# Tuning a nanobody against a PilZ domain protein

The target was a PilZ domain-containing protein from Novosphingobium: MTTGRRGNGRLHVRLPARLVTHTATRQVVLSDLSCNGARVLMHEPLAIGCEVVLEWDRFDAFGTVVWCHADRSGIAFIDPVEKAVLIATRALDDRARLPQDRELVRQVAKRWVEGSARL

The starting binder was a 126-residue nanobody: QVQLQESGGGLVQAGGSLTLSCAVSGLTFRIVAMGWFRQAPGKEREFVAAIGLSGGSTYYTDSVKGRFTISRDNAKNTVFLQMNSLKPEDTAVYYCAAREPGYSIEDEDEDAYSYWGQGTQVTVSS

A model of the two together, with the target as the first chain:
Amino acid sequence: MTTGRRGNGRLHVRLPARLVTHTATRQVVLSDLSCNGARVLMHEPLAIGCEVVLEWDRFDAFGTVVWCHADRSGIAFIDPVEKAVLIATRALDDRARLPQDRELVRQVAKRWVEGSARL
Amino acid sequence: QVQLQESGGGLVQAGGSLTLSCAVSGLTFRIVAMGWFRQAPGKEREFVAAIGLSGGSTYYTDSVKGRFTISRDNAKNTVFLQMNSLKPEDTAVYYCAAREPGYSIEDEDEDAYSYWGQGTQVTVSS
Repeated sequence: MTTGRRGNGRLHVRLPARLVTHTATRQVVLSDLSCNGARVLMHEPLAIGCEVVLEWDRFDAFGTVVWCHADRSGIAFIDPVEKAVLIATRALDDRARLPQDRELVRQVAKRWVEGSARL
Repeated sequence: QVQLQESGGGLVQAGGSLTLSCAVSGLTFRIVAMGWFRQAPGKEREFVAAIGLSGGSTYYTDSVKGRFTISRDNAKNTVFLQMNSLKPEDTAVYYCAAREPGYSIEDEDEDAYSYWGQGTQVTVSS
């Protein structure tokens, strides 16, 4: 099990998530999470400065897109998420490493790559 | 300014159904979830259900699971509570509420919600 160091405050995960913009909701993959931000995988980048709400499991966070590179985008949260959220998200990712949970994440990423569901 | 207005309340027979609506105006993008609460006569206001901004996350208090469904239509800025298999103990004033970031969809504490409607009465007769 590879976990982020406590001093980093950054989790490497692979979880289904939703990115809500003013115009649409996108299915994305949450790949990294810290108290101050996230990295997501998504098919089509959003404009830098775009306001977004990231939703995963029972959690939400409001922020803006601060960079994009290929299929990856970084989100800076306006209000930091609590460390308890990181701990809970770690537990979700641990379950997602079971074969059936990994298949769900794989299917979300596949749908994202194929451009499905956004329109 | 965020304003919430409930509608759809009324009198219904036990076992019946009713749909509540909550119209949202003055919406800001920081409203990341909506919820329904209810207050029965002589009781504290209690959580019923919540829905995230996308509509993809929902949560229900145990007493309504399987009977109530929360949904939303973001094009119309409206949140709905479909109430089926109603019981006399569902009689209450129902309030729509809106929440900013910093909480979980599973938080039932009314202090998590910053904006409130005026309420709509639901009366379930036996």

The site lay on target strands bearing Val20, Val53 and Phe62, flanked by the charged residues Arg18, Glu55, Arg58, Asp60 and Asp79. All three of the nanobody's binding loops, CDR1, CDR2 and CDR3, reached it. Residues are numbered sequentially along each chain, without an antibody numbering scheme. Every structure and binding effect described here was computed rather than measured.

## Trial 1: R30L and R99Y

Two binder arginines were swapped together. Arg30 in CDR1 had rested against target Phe62 and formed a salt bridge with Asp79, while Arg99 in CDR3 had paired with target Asp60. The variant was predicted to be a far poorer binder than the starting design. It had no reliable docked position. Removing positive partners from both aspartates was probably costly, though the swaps could not be judged separately.

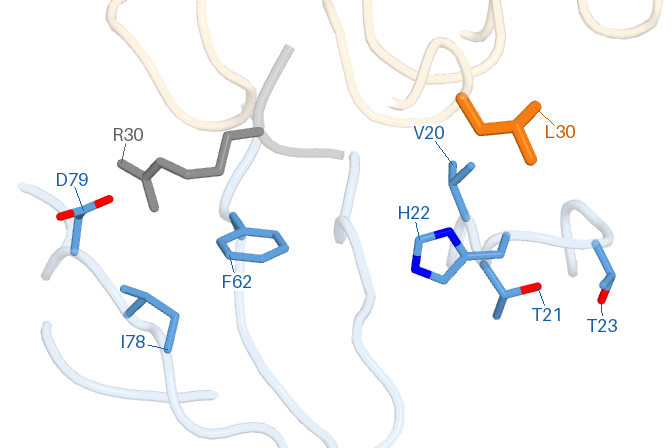
R30L, overlaid on the earlier design's pose near target Phe62 and Asp79, with the old side chain gray, the new one orange and target residues blue. Dashes in these pictures mark polar contacts in a single prediction; the text goes by what most predictions agree on, which may be fewer bonds.

## Trial 2: G52S

Binder Gly52 in CDR2, which only grazed target Glu55, became serine. The variant was predicted to bind more tightly and became the running best. Ser52 lay near target Arg18 and Glu55 but made little contact with either, so the contacts did not explain the gain. Serine is less flexible than glycine and may have steadied the loop.

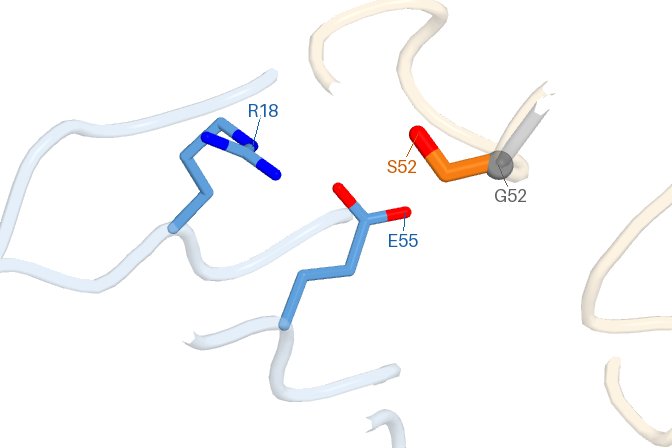
G52S beside target Arg18 and Glu55.

## Trial 3: L53Y

Binder Leu53 in CDR2 had nestled against target Val20 and Val53, with its backbone hydrogen bonded to Glu55. When it became tyrosine, predicted binding fell sharply. Tyr53 kept the backbone bond and the Val20 contact but lost Val53, and a new backbone bond from binder Gly102 to target Asp60 did not compensate. A branched aliphatic side chain probably fitted the two valines better than a long, flat ring.

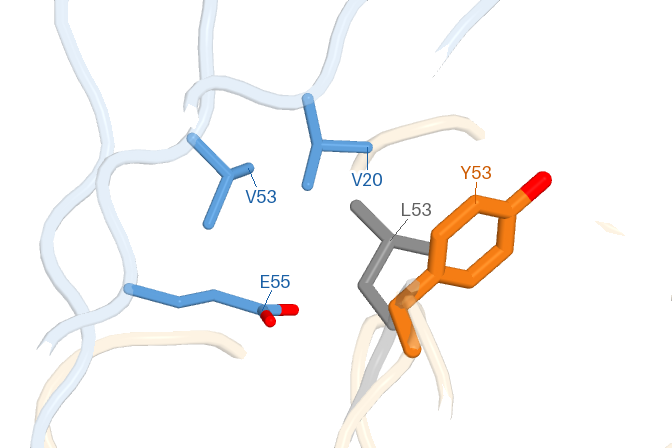
L53Y with target Val20, Val53 and Glu55.

## Trial 4: G102E

Binder Gly102 in CDR3, in slight contact with target Asp60, became glutamate. After this swap, the predicted affinity was much lower, and the model could not place the binder with confidence. A new carboxylate so near Asp60 would plausibly have been repelled.

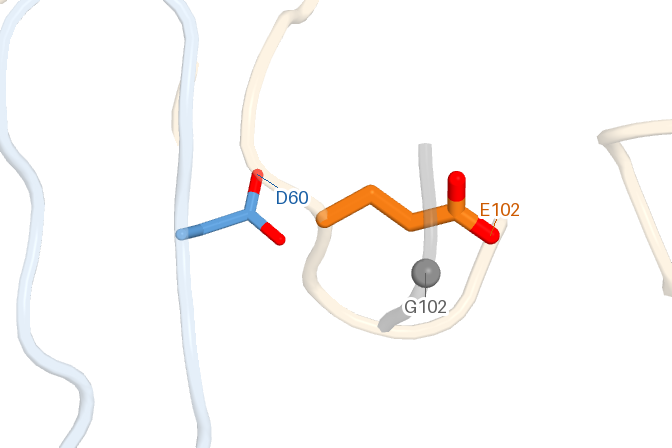
G102E near target Asp60, overlaid on the earlier design's pose.

## Trial 5: S54L and I105Q

Binder Ser54 in CDR2, which hydrogen bonded to target Arg18 and Glu55 and touched Thr25, became leucine. Ile105 in CDR3, which lay against target Arg58 and bonded to it backbone to backbone, became glutamine. The pair likely made a far poorer binder, with no dependable model of the complex. Leucine lacks serine's hydroxyl and glutamine is more polar than isoleucine, so either swap could have been responsible.

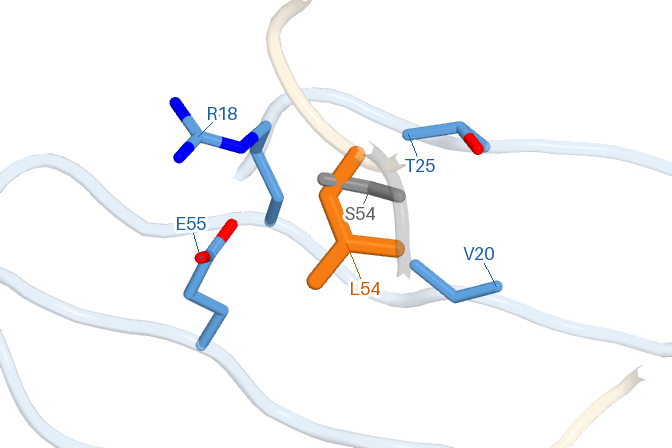
S54L among target Arg18, Val20, Thr25 and Glu55.

## Trial 6: S52D

Binder Ser52, at the fringe of target Arg18 and Glu55, became aspartate. Against the running best, the variant was predicted to bind much more weakly. Its placement was too uncertain to assign contacts. Repulsion from Glu55, or the cost of burying a charge, may have outweighed any attraction to Arg18.

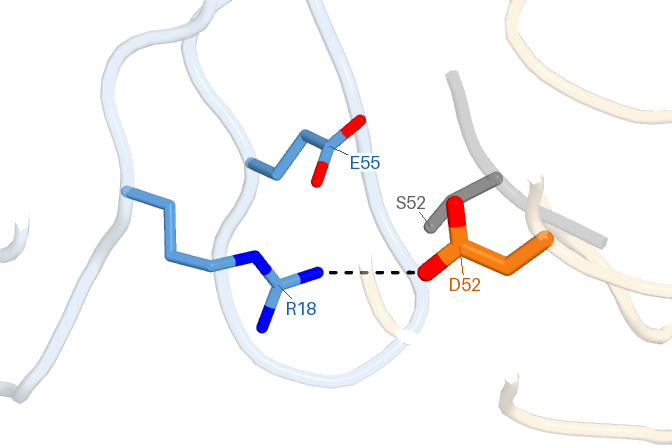
S52D beside target Arg18 and Glu55.

## Trial 7: Y103L and S104L

Two neighbors in the binder's CDR3 became leucine. Tyr103 had only brushed target Asp60, whereas Ser104 had sat against Arg58 and Phe59. Computed binding dropped steeply, and no convincing complex emerged. A leucine at 104 may have crowded a spot sized for serine, but neither swap was tested alone.

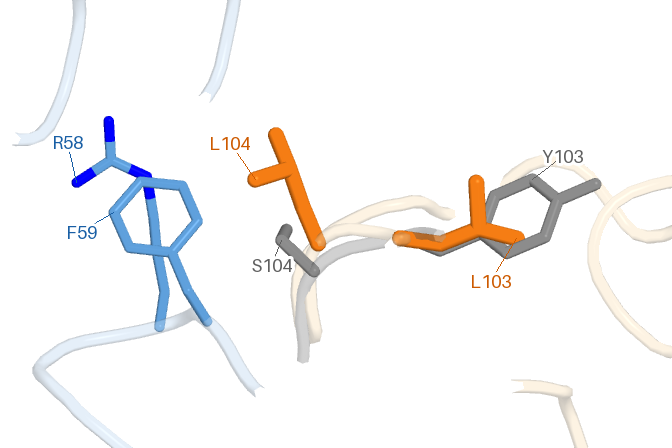
Y103L and S104L near target Arg58 and Phe59.

## Trial 8: S52K

Binder Ser52, still only lightly touching target Arg18 and Glu55, became lysine. The predicted affinity was far lower. Lys52 did form salt bridges with target Glu55 and Asp60, and binder Ser54 and Pro101 gained contacts. However, binder Arg30 lost its bridge to Asp79, Val32 lost Asp60, and Leu53 lost Val20. The long side chain apparently reached its partners by displacing the rest of the interface. Together with the aspartate result, this suggested that position 52 suited a small, neutral residue.

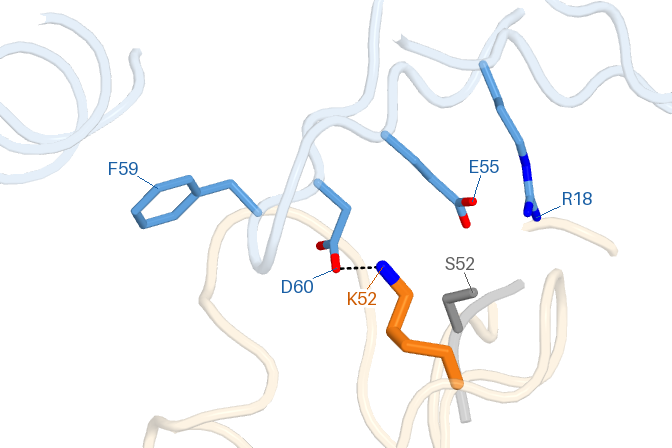
S52K with target Arg18, Glu55, Phe59 and Asp60.

## Trial 9: F29Y and S54D

Binder Phe29 in CDR1, which lay across target Thr21, His22, Glu51, Val52, Val53 and Phe62, became tyrosine. Ser54, the hydrogen bonding partner of target Arg18 and Glu55, became aspartate. The result was likely a much poorer binder, and its docking was unresolved. The tyrosine hydroxyl may have crowded a snug site, or Asp54 may have repelled Glu55; the trial could not distinguish these.

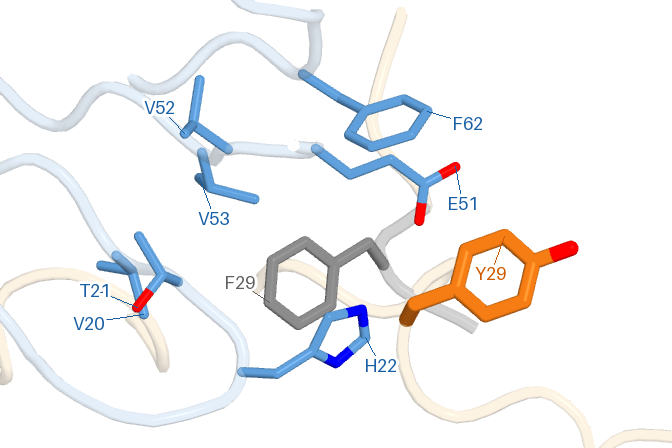
F29Y, overlaid on the earlier design's pose, near target His22, Glu51, Val53 and Phe62.

## Trial 10: V32P

Binder Val32 in CDR1, which contacted target Val53 and Asp60, became proline. The variant was predicted to bind far more weakly than the running best. Pro32 kept Asp60 but lost Val53, and binder Ser54 left target Thr25. In CDR3, Pro101 gained contact with target Phe62 and Gly102 bonded to Asp60. The lost Val53 packing and proline's restricted backbone probably outweighed those gains.

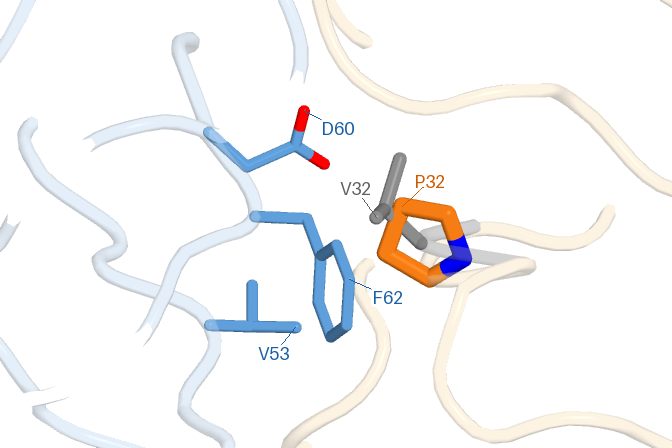
V32P with target Val53, Asp60 and Phe62.

## Trial 11: I105Q

The swap of binder Ile105, which leaned on target Arg58 and bonded to its backbone, was now made alone. Predicted binding went down sharply, and again no trustworthy pose was found. Isoleucine probably covered the hydrocarbon stem of Arg58 and supported the backbone pairing better than flexible, polar glutamine could. This swap was enough to account for trial 5, leaving the effect of S54L unknown.

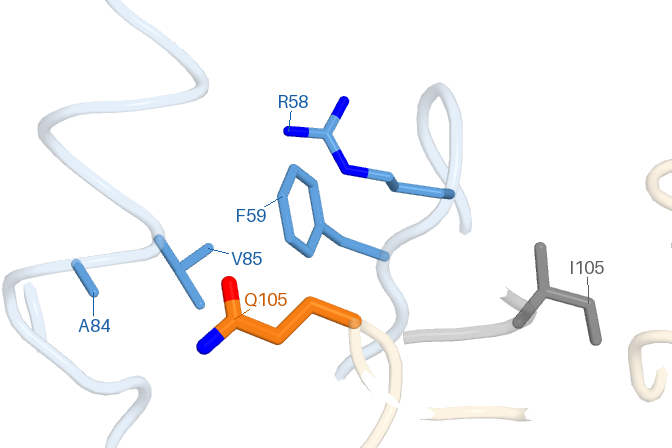
I105Q near target Arg58 and Phe59, overlaid on the earlier design's pose.

## Trial 12: V32T

Binder Val32, lying against target Val53 and Asp60, became threonine. The predicted affinity was higher, and the variant, carrying G52S and V32T, became the running best. Thr32 kept the Val53 packing and added a hydrogen bond to Asp60. Binder Pro101 settled against target Ala61 and Phe62, and Gly102 paired with the Asp60 backbone, while Arg30 left Phe62 and Ser54 left Thr25.

Similar CDR3 contacts had appeared with proline at 32, so the difference probably lay in threonine itself. It retains valine's branched shape, offering a methyl to the nonpolar neighbor and a hydroxyl to the charged one.

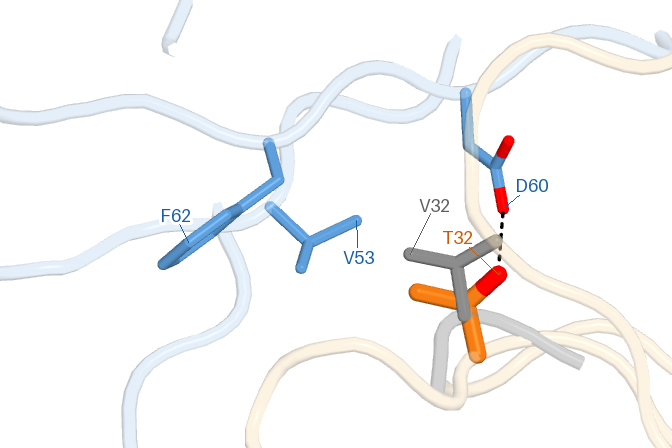
V32T with target Val53, Asp60 and Phe62.

## Trial 13: G102P

Binder Gly102, whose backbone now hydrogen bonded to target Asp60, became proline. This likely made a poorer binder than the running best. Pro102 packed against target Ala61 and Val81, but the bonds to Asp60 disappeared, as did the salt bridge from binder Arg99. Proline has no backbone NH to donate, and its new packing apparently did not repay the lost polar contacts.

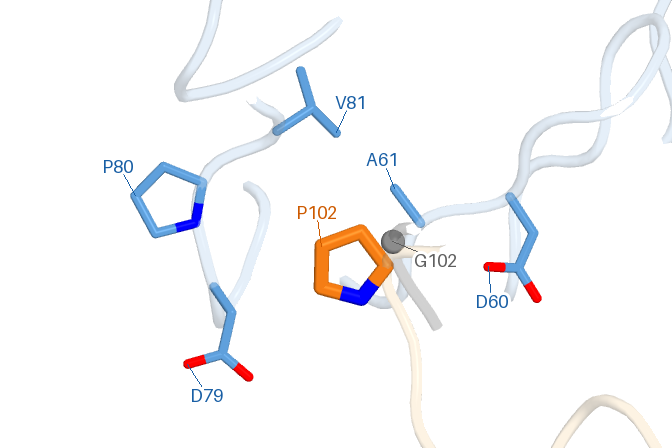
G102P near target Asp60, Ala61 and Val81.

## Trial 14: R30S

Binder Arg30, salt bridged to target Asp79, became serine. The variant was predicted to bind more weakly than the running best. Ser30 made no lasting contact with the target, presumably because it was too short and lacked the charge. Arg30 thus appeared useful even without its earlier Phe62 contact.

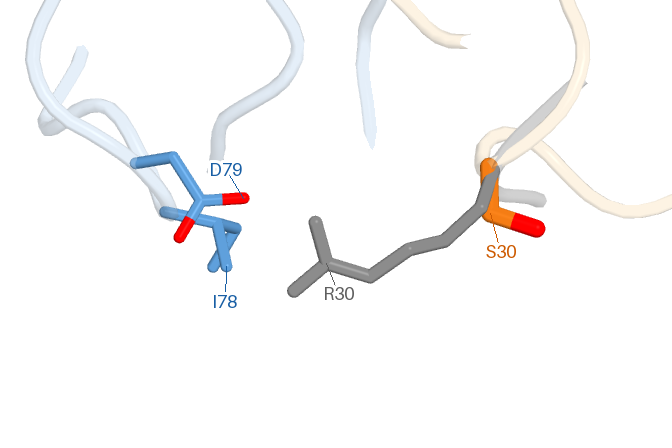
R30S near target Ile78 and Asp79.

## Trial 15: G102P and Y103G

Binder Gly102, bonded through its backbone to target Asp60, became proline. Tyr103, which only skimmed target Arg58, Phe59 and Asp60, became glycine. With both swaps, predicted binding went up, and the variant became the running best. Pro102 again packed against Ala61 and Val81, but now Gly103 took over the backbone bonding to Asp60, and binder Arg99 kept its salt bridge.

Comparison with trial 13 showed that Y103G turned the proline's loss into a net gain, probably because glycine could adopt the geometry needed to reach Asp60. Whether Y103G would have helped alone was not tested.

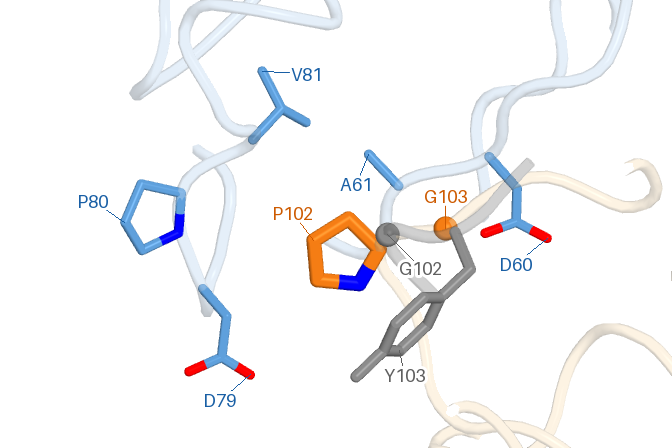
G102P and Y103G near target Asp60, Ala61 and Val81.

## The final design

The best design overall carried V32T, G52S, G102P and Y103G. It had a confidently modelled interface and was predicted to bind far better than the start.

Its sequence was: QVQLQESGGGLVQAGGSLTLSCAVSGLTFRITAMGWFRQAPGKEREFVAAISLSGGSTYYTDSVKGRFTISRDNAKNTVFLQMNSLKPEDTAVYYCAAREPPGSIEDEDEDAYSYWGQGTQVTVSS

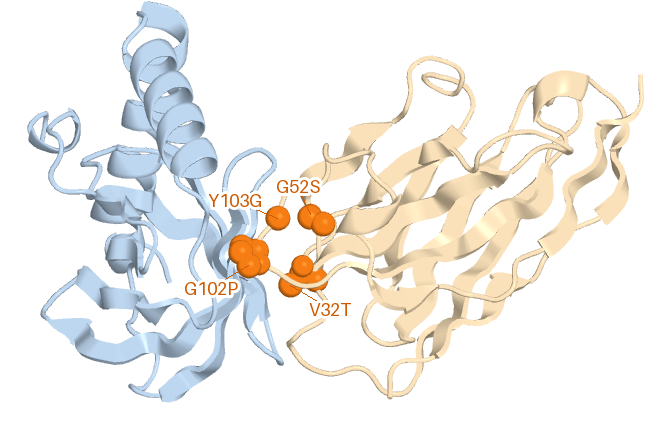
The final complex, with the target pale blue, the binder pale orange and side chains that differ from the start as orange spheres.

## What this target wants from a binder

The predictions favor surrounding target Asp60 with polar partners: a hydroxyl from binder Thr32, a positive charge from Arg99 and backbone bonds from Gly103. With that glycine present, Pro102 can join Pro101 on the patch formed by target Ala61, Phe62 and Val81.

Elsewhere, they favor binder Leu53 against target Val20 and Val53, Arg30 opposite Asp79, Ile105 along Arg58, and a small, neutral serine at 52. Binder Phe29 on target Phe62, Ser54 and Ser57 at Arg18, and Ser104 and Glu106 at Arg58 complete the modelled interface, although none was varied alone.

The predictions argue against lysine or aspartate at binder position 52, tyrosine at 53, proline at 32, glutamate at 102, glutamine at 105 and serine at 30. Above all, they disfavor gaining a new contact at the expense of established ones.